The target was a NIPSNAP domain-containing protein from Burkholderiaceae.

Target sequence: MIVEIRTYTCRVGSVPLFLEAYEKEGLPLQREYLGEPIGWFVSEVGSLNEVVHLWRFEDMADRETRRAAMQQDERWRTFLRSMAASNHLISQESSIYRPTSFSKMQ

Starting nanobody, numbered sequentially rather than by an antibody scheme: QLQLVESGGGLVQAGGSLRLSCTASGSTYKMGWFRQGPGKEREFVASIDVNSGRTYYVDSVKGRFTISRDNAKNTLYLQMNSLKSEDTAVYYCAAIESRLSGDYDHWGKGTRVTVSS

Computed backbone of the complex, before any changes:
């Protein structure tokens, strides 16, 4: 089991609009291909205008297969073009982790 | 813009070997091979993290296929041994250009591998 952590940095004031677009259009497609996320979080303190969302996969092959399938879906491509046009998102990062032996999530 | 060019596909008998190559026109964070068999969806085969050299394989190719990279030539390889008819597919090279993208955002046109029994 692996966890992917995606960290998005939005323009000042854009987080509510960014989250609204994802909730209405992006997240349903993500659920179809990737399943239920571990969670979506917004920065409360620290690097303001950050949104973090976490995803569980069985292994790297599972992650690669499911994300590649989502990215070939025209509905998803249309959503990404709409998000690009909105200019809400400045940058994104992805990091992937394995649980330690003492993690409850396995 | 980053471009990926595959080569090395062809016709080979079951039990044989073939080596695929993919040349990238610029820097990459991660590279991989995907394949699409007749009437099937595209599936993951293998990937390599360019900086760490860490490799990942789908179970069906473990022990038979080896992914590697020549940093000086900016070239990704897939050594395919003990080929089976089920390995028949179009093989695609893919890349994640930077850690900031997080997704395979560059794809080659593919190279066909046919394994005859």
């Amino acid at each position: 089991m692996i966890v992917e952590i995606r960290t998005y940095t939005c323009r000042v004031g854009s987080v509510p609009l960014f989250l609204e677009a994802y909730e209405k259009e992006g997240l349903p497609l993500q659920r179809e291909y990737l399943g239920e996320p571990i969670g979506w979080f917004v920065s409360e303190v620290g690097s303001l205008n950050e949104v973090v969302h976490l995803w569980r996969f069985e292994d790297m092959a599972d992650r690669e297969t499911r994300r590649a399938a989502m990215q070939q879906d025209e509905r998803w491509r249309t959503f990404l073009r709409s998000m690009a046009a909105s200019n809400h998102l400045i940058s994104q990062e992805s990091s992937i982790y394995r649980p330690t032996s003492f993690s409850k999530m396995q | 813009q980053l471009q990926l060019v595959e080569s090395g596909g062809g016709l080979v008998q079951a039990g044989g070997s073939l080596r695929l190559s993919c040349t990238a026109s610029g820097s990459t964070y991660k590279m991989g091979w995907f394949r699409q068999g007749p009437g099937k969806e595209r599936e993951f085969v293998a990937s390599i993290d360019v900086n760490s050299g860490r490799t990942y394989y789908v179970d069906s190719v473990k022990g038979r296929f080896t992914i590697s990279r020549d940093n000086a030539k900016n070239t990704l390889y897939l050594q395919m041994n003990s080929l089976k008819s089920e390995d028949t597919a179009v093989y695609y090279c893919a890349a994640i250009e930077s850690r900031l993208s997080g997704d395979y955002d560059h794809w080659g046109k593919g190279t066909r591998v046919t394994v005859s029994s």

All structures and binding effects described here were predicted by computation, and none is an experimental finding.

When Lys30→Arg was introduced into the starting binder, the predicted verdict for binding was a large improvement. The lysine had formed a salt bridge with the target's Glu64. Arginine kept that bridge and also packed against target Met60, although it brought its positive charge near target Arg63. Its broad, flat end probably covered this helical patch better. Elsewhere, binder Ser47 gained a hydrogen bond to Glu64, and binder Arg42 and Arg99 settled against target Gln72 and Glu93, respectively. This variant became the current lead.

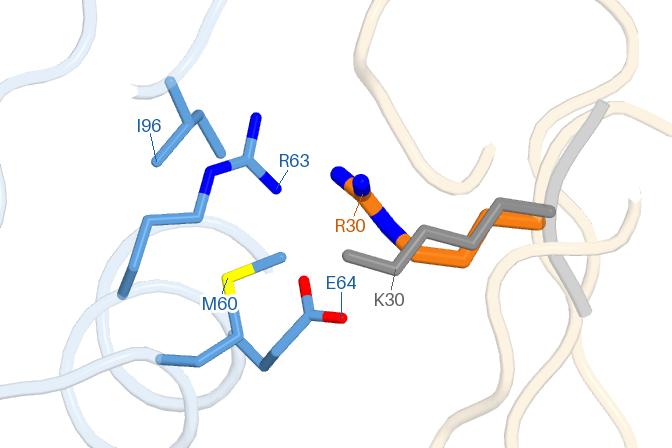
Lys30→Arg is shown with the old side chain in gray, the new one in orange, and target Met60, Arg63, Glu64 and Ile96 in blue. The close-ups each come from a single predicted structure, whose polar contacts are dashed; the text goes by what most predictions agree on, which may be fewer bonds.

When Ser47→Thr and Arg99→Gln were applied together to that lead, predicted binding went down sharply. Ser47 had hydrogen-bonded to target Glu64, and Arg99 had lain against target Glu93 in a salt bridge. The variant could not be placed reliably on the target, so its contacts were unknown. Losing the charge pair was a plausible cause, but the two mutations could not be judged separately, and neither was kept.

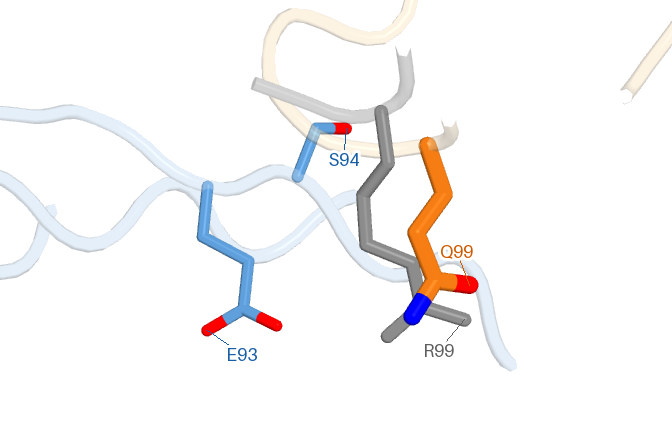
Arg99→Gln is shown with target Glu93 and Ser94.

The Leu100→Tyr variant's modelled affinity seemed higher than the current lead's. Leucine had only grazed Gln92 and Glu93 on a strand of the target, whereas tyrosine rested against Glu93. The larger side chain presumably reached surface that leucine had left uncovered. Tyr100 joined Arg30 in the lead.

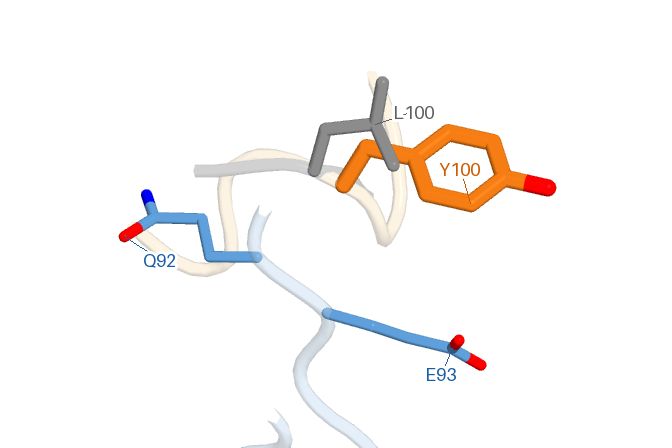
Leu100→Tyr is shown beside target Gln92 and Glu93.

With Tyr100→Gln and Gly102→Asp, predicted affinity came out ahead of the current lead. Gln100 gave up the tyrosine's packing and merely brushed target Gln92 and Glu93. Gly102 had offered a backbone hydrogen bond to target Arg63, while Asp102 made a salt bridge and a backbone hydrogen bond with target Arg6, plus a hydrogen bond to target Gln71.

The surroundings adjusted too. Binder Asp103 traded a salt bridge with Arg6 for one with Arg63, binder Arg99 gained a hydrogen bond to target Ser95, and binder Arg42 exchanged its packing on target Gln72 for a backbone hydrogen bond. An added acid in this arginine-rich region made chemical sense, though this comparison could not divide the credit. Both mutations were carried forward.

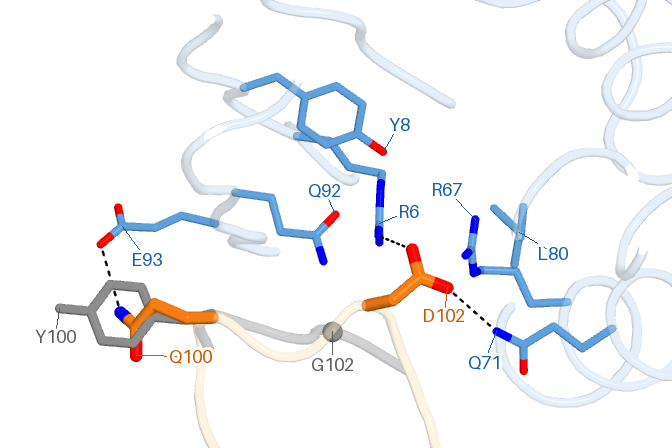
Tyr100→Gln and Gly102→Asp are shown near target Arg6, Gln71, Gln92 and Glu93, with the old binder laid onto the new pose.

The computed effect of Arg30→Val on binding was negative. Arginine's contacts with target Met60 and Glu64 disappeared, and the binder took a different pose, in which valine only skimmed target Arg77. A short, uncharged side chain apparently could not anchor the earlier arrangement. The lead kept Arg30.

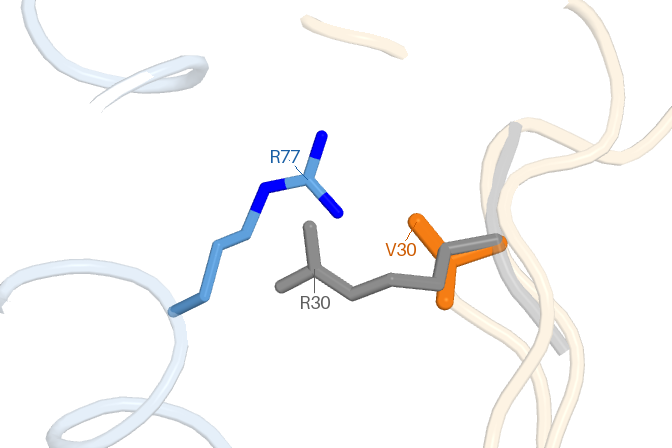
Arg30→Val is shown with target Arg77, the old binder overlaid on the new pose.

Tyr104→Arg went down as probably a much worse binder, according to the prediction. Tyrosine had both packed against target Glu64 and hydrogen-bonded to it. Arginine made a salt bridge there, but also sat near the like charge of target Arg63. Meanwhile, binder Ser47 lost its hydrogen bond to Glu64, and binder Asp102 lost its backbone bond to target Arg6. The new charge pair seemed a poor trade for the ring's fit, and Tyr104 stayed.

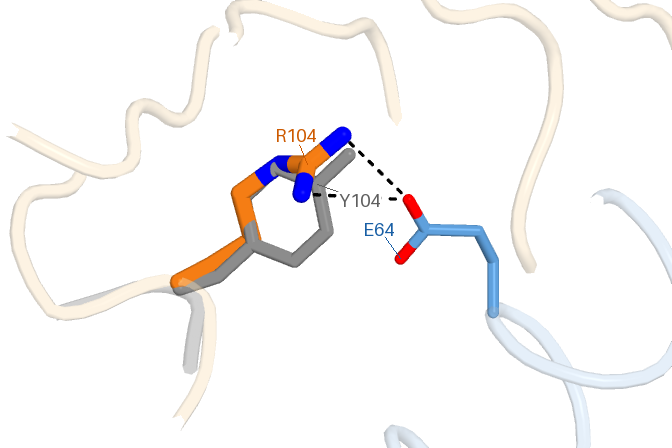
Tyr104→Arg is shown beside target Glu64.

When Tyr56→Phe was introduced, the modelled verdict was essentially no change. Both rings lay against target Met60, which suggested that the hydroxyl contributed little. Elsewhere, the hydrogen bond from binder Arg99 to target Ser95 vanished without evident cost. The current lead retained its tyrosine.

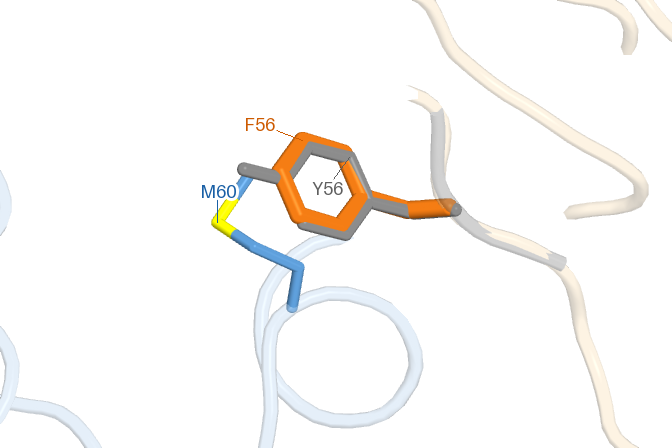
Tyr56→Phe is shown beside target Met60.

With Tyr56→Met applied at the same position, predicted binding fell steeply. No dependable pose emerged, so nothing could be said about what replaced the ring's contact with target Met60. Taken with the phenylalanine result, this suggested that the position needed a flat aromatic surface, which a flexible hydrophobic chain could not supply. The mutation was dropped.

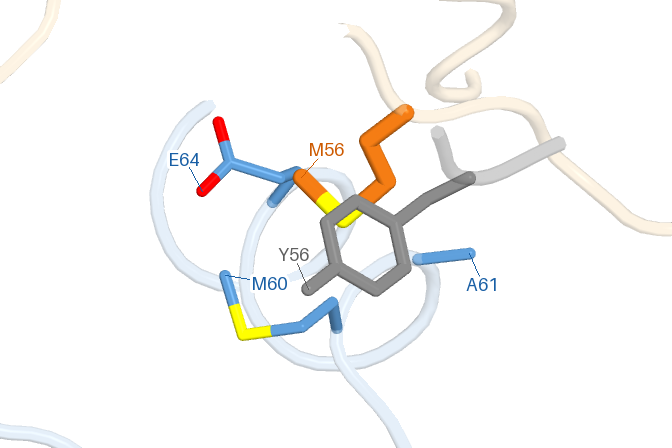
Tyr56→Met is shown with target Met60, Ala61 and Glu64.

The Asp102→Tyr variant's computed affinity appeared far lower than the current lead's. Aspartate's links to target Arg6 and Gln71 gave way to a backbone hydrogen bond with target Arg63 and packing against target Ile96. Binder Arg30 no longer sat close to Arg63, but neither that relief nor the new packing seemed to make up for the missing acid. Asp102 remained.

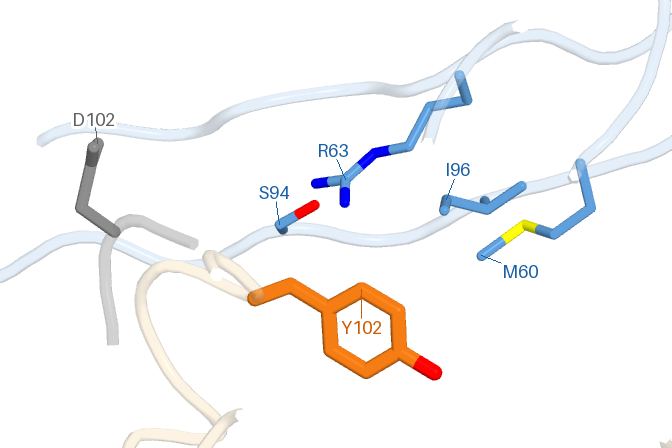
Asp102→Tyr is shown with target Met60, Arg63, Ser94 and Ile96, the old binder superimposed on the new pose.

The variant combining Arg30→Asn and Arg99→Gln came out far behind the current lead in predicted affinity. Arg30 had paired with target Glu64. Arg99 had paired with target Glu93, while also bonding backbone to backbone with target Ser94 and hydrogen-bonding to neighbouring Ser95. With both arginines replaced by shorter, neutral amides, no trustworthy placement was found. Removing two separate anchors was a likely explanation, though their shares were unknown, and the lead was unchanged.

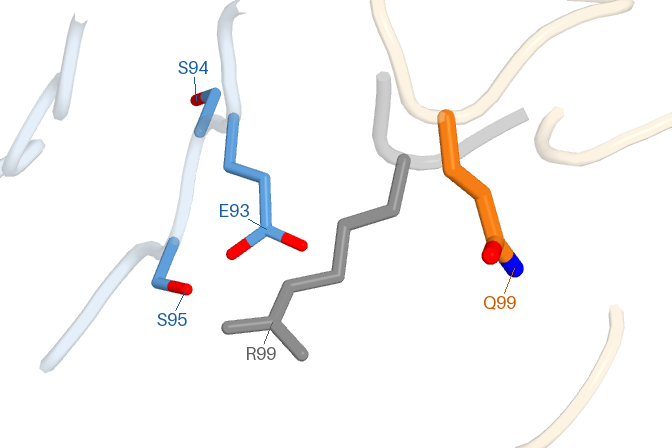
Arg99→Gln is shown with target Glu93, Ser94 and Ser95, the variant laid onto the earlier design's pose.

The joint effect of Ser47→Tyr and Asp103→Ser on modelled binding was negative. Tyr47 leaned on target Met60 and Glu64 in place of serine's hydrogen bond. Ser103 still touched target Gln71, but lacked aspartate's salt bridges to target Arg63 and Arg67. The pose shifted, bringing binder Tyr56 and Val58 against target Ala61 while breaking the bridge between binder Arg99 and target Glu93. The added packing may have been worth less than the lost charge pairs. Neither mutation was adopted.

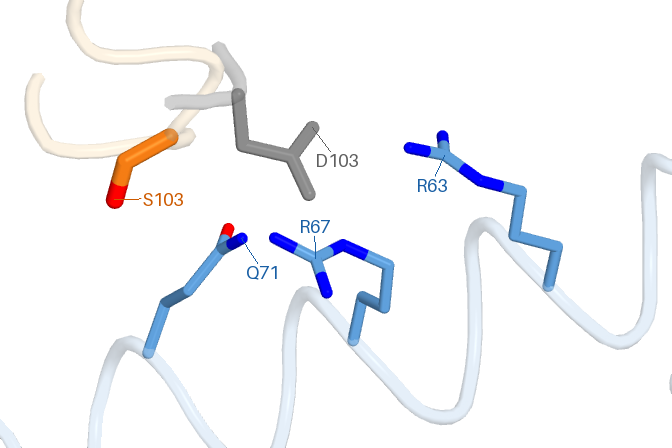
Asp103→Ser is shown with target Arg63, Arg67 and Gln71.

Arg30→Lys with Asp102→Gly restored two starting residues, and the prediction marked it as probably a far worse binder. Lysine kept the salt bridge to target Glu64 but lost the packing against target Met60. Glycine gave up target Arg6 and Gln71 for a backbone bond to target Arg63. Binder Asp103 picked up bonds to Arg6 and Gln71, apparently without compensating. Since Gln100 was still present, it was evidently not enough to sustain the lead's advantage. Both reversions were discarded.

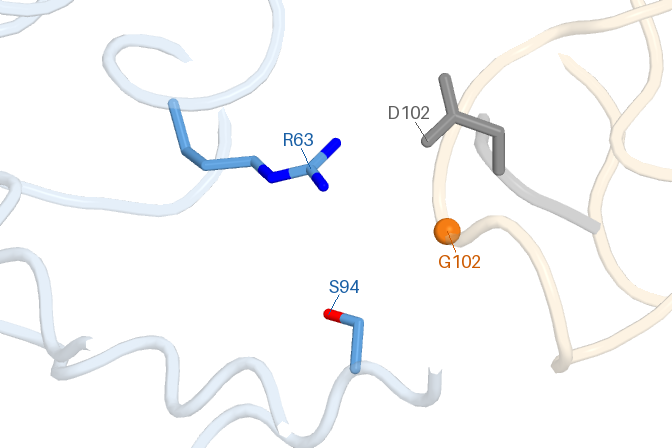
Asp102→Gly is shown with target Arg63 and Ser94, the old binder laid onto the new pose.

When Asp103→Ile was introduced alone, the predicted verdict was severe impairment. Aspartate had bridged target Arg63 and Arg67, despite lying near the negative charge of target Glu64. Isoleucine retained only packing against target Gln71. The pose moved, and binder Arg42 and Ser47 lost their hydrogen bonds to the target. This pointed to the carboxylate as an anchor that a hydrocarbon of similar size could not replace, and Asp103 stayed.

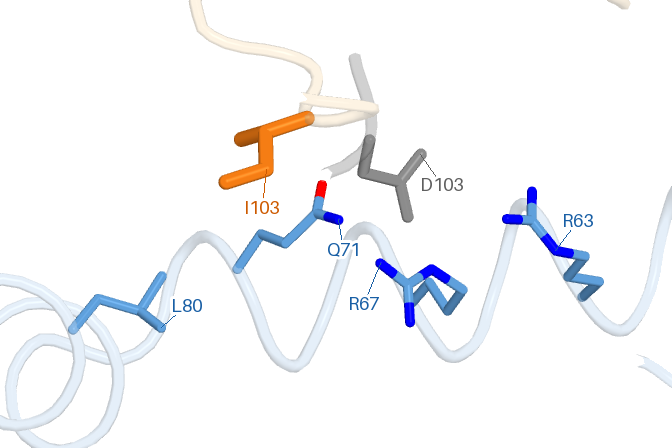
Asp103→Ile is shown with target Arg63, Arg67, Gln71 and Leu80.

When Asp102→Glu was applied, computed binding stayed about flat. Glutamate preserved the salt bridge and backbone hydrogen bond with target Arg6. It lost the bond to target Gln71, but its longer reach added a salt bridge to target Arg67 and contact with target Leu80. Beside the glycine and tyrosine variants, this suggested that negative charge mattered more here than exact length. The current lead kept aspartate.

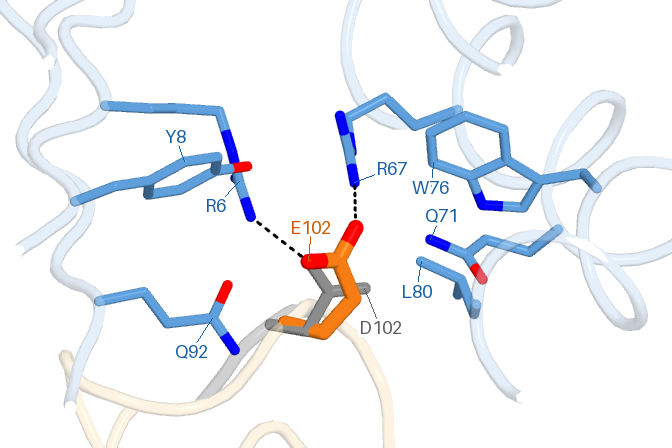
Asp102→Glu is shown among target residues including Arg6, Arg67, Gln71 and Leu80.

With Asp102→Tyr and Tyr104→Arg together, expected affinity seemed far lower than the current lead's. The variant removed both the acid facing target Arg6 and the ring lying against target Glu64, and its pose was too uncertain to interpret. Each mutation had already been costly alone, and combining them rescued neither. The pair was set aside.

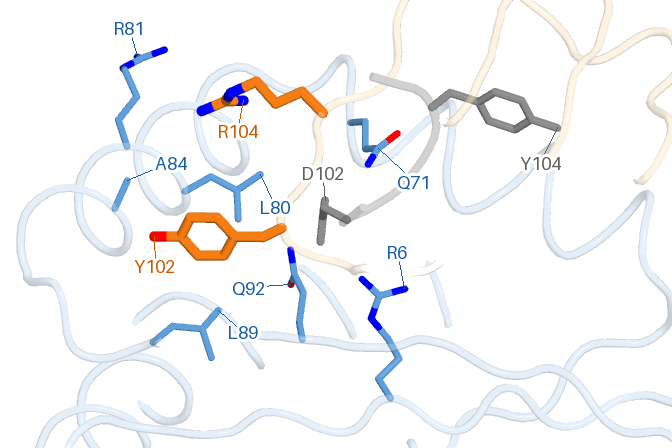
Asp102→Tyr and Tyr104→Arg are shown with target residues including Arg6, Gln71 and Leu80, the variant overlaid on the earlier design's pose.

The predicted affinity of the Arg99→Ser variant came out behind the current lead. Where arginine had engaged target Glu93, Ser94 and Ser95, serine made only glancing contact with target Gln92 and Glu93. Binder Gln100 and Asp102 gained backbone hydrogen bonds to target Gln92 and Arg67, respectively, but these apparently did not replace a long, positive side chain lying along the strand. Arg99 was retained.

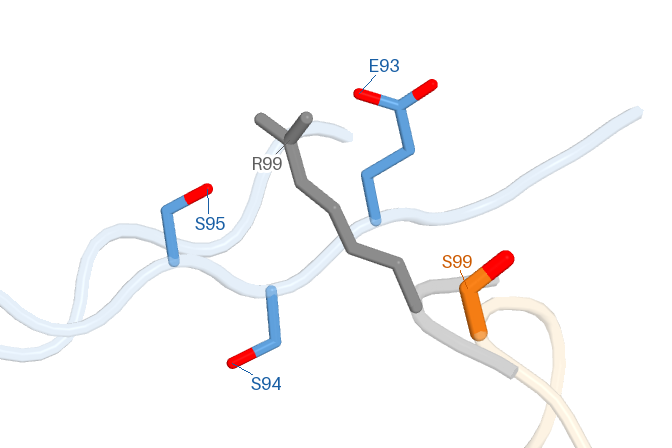
Arg99→Ser is shown beside target Glu93, Ser94 and Ser95.

The modelled effect of Ser47→His with Arg99→Tyr was strongly negative. Histidine kept a hydrogen bond to target Glu64 and added packing against it and target Met60. Tyr99, however, scarcely reached target Gln92 and made none of arginine's bonds to the strand. That loss fitted the serine result, but histidine's extra bulk might also have contributed, despite its added contacts. Neither mutation was kept.

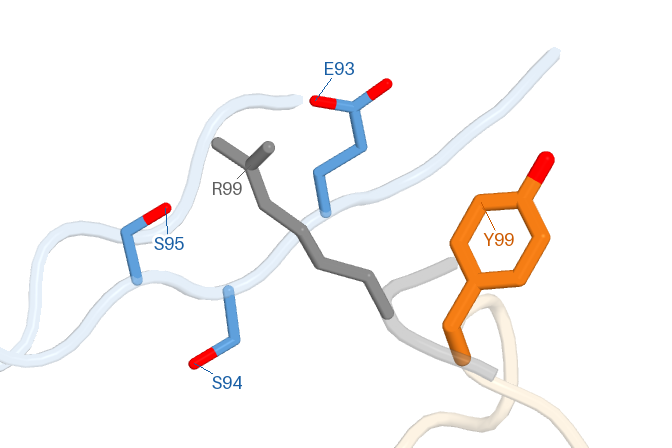
Arg99→Tyr is shown beside target Glu93, Ser94 and Ser95.

The best design overall therefore differed from the start by Lys30→Arg, Leu100→Gln and Gly102→Asp. It was predicted to bind far better than the starting nanobody, with a confidently modelled interface.

Final sequence: QLQLVESGGGLVQAGGSLRLSCTASGSTYRMGWFRQGPGKEREFVASIDVNSGRTYYVDSVKGRFTISRDNAKNTLYLQMNSLKSEDTAVYYCAAIESRQSDDYDHWGKGTRVTVSS

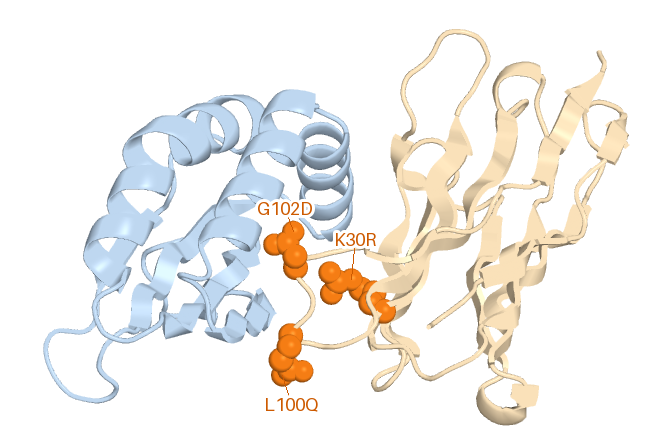
The whole final complex is shown with the target in pale blue, the binder in pale orange, and the side chains that differ from the start as orange spheres.

What the predictions favored against this target was charge matched patch by patch. On the binder, that meant arginine at 30 to reach target Glu64 and Met60, and arginine at 99 to hold the target strand from Glu93 to Ser95. It also meant aspartate or glutamate at 102 facing target Arg6, and aspartate at 103 bridging target Arg63 and Arg67. Around those charges, the predictions favored rings: tyrosine or phenylalanine at 56 against target Met60, and tyrosine at 104 against target Glu64.

Two binder positions were less settled. Serine at 47 supplied a hydrogen bond to target Glu64, but was never changed alone. At 100, tyrosine outperformed leucine, yet the best design carried a glutamine that hardly met the target.

The predictions argued against shortening or neutralizing the two arginines, removing either acid, or replacing the rings with flexible chains such as methionine at 56 or arginine at 104. Several such variants gained new contacts, even a salt bridge, and were still expected to bind worse.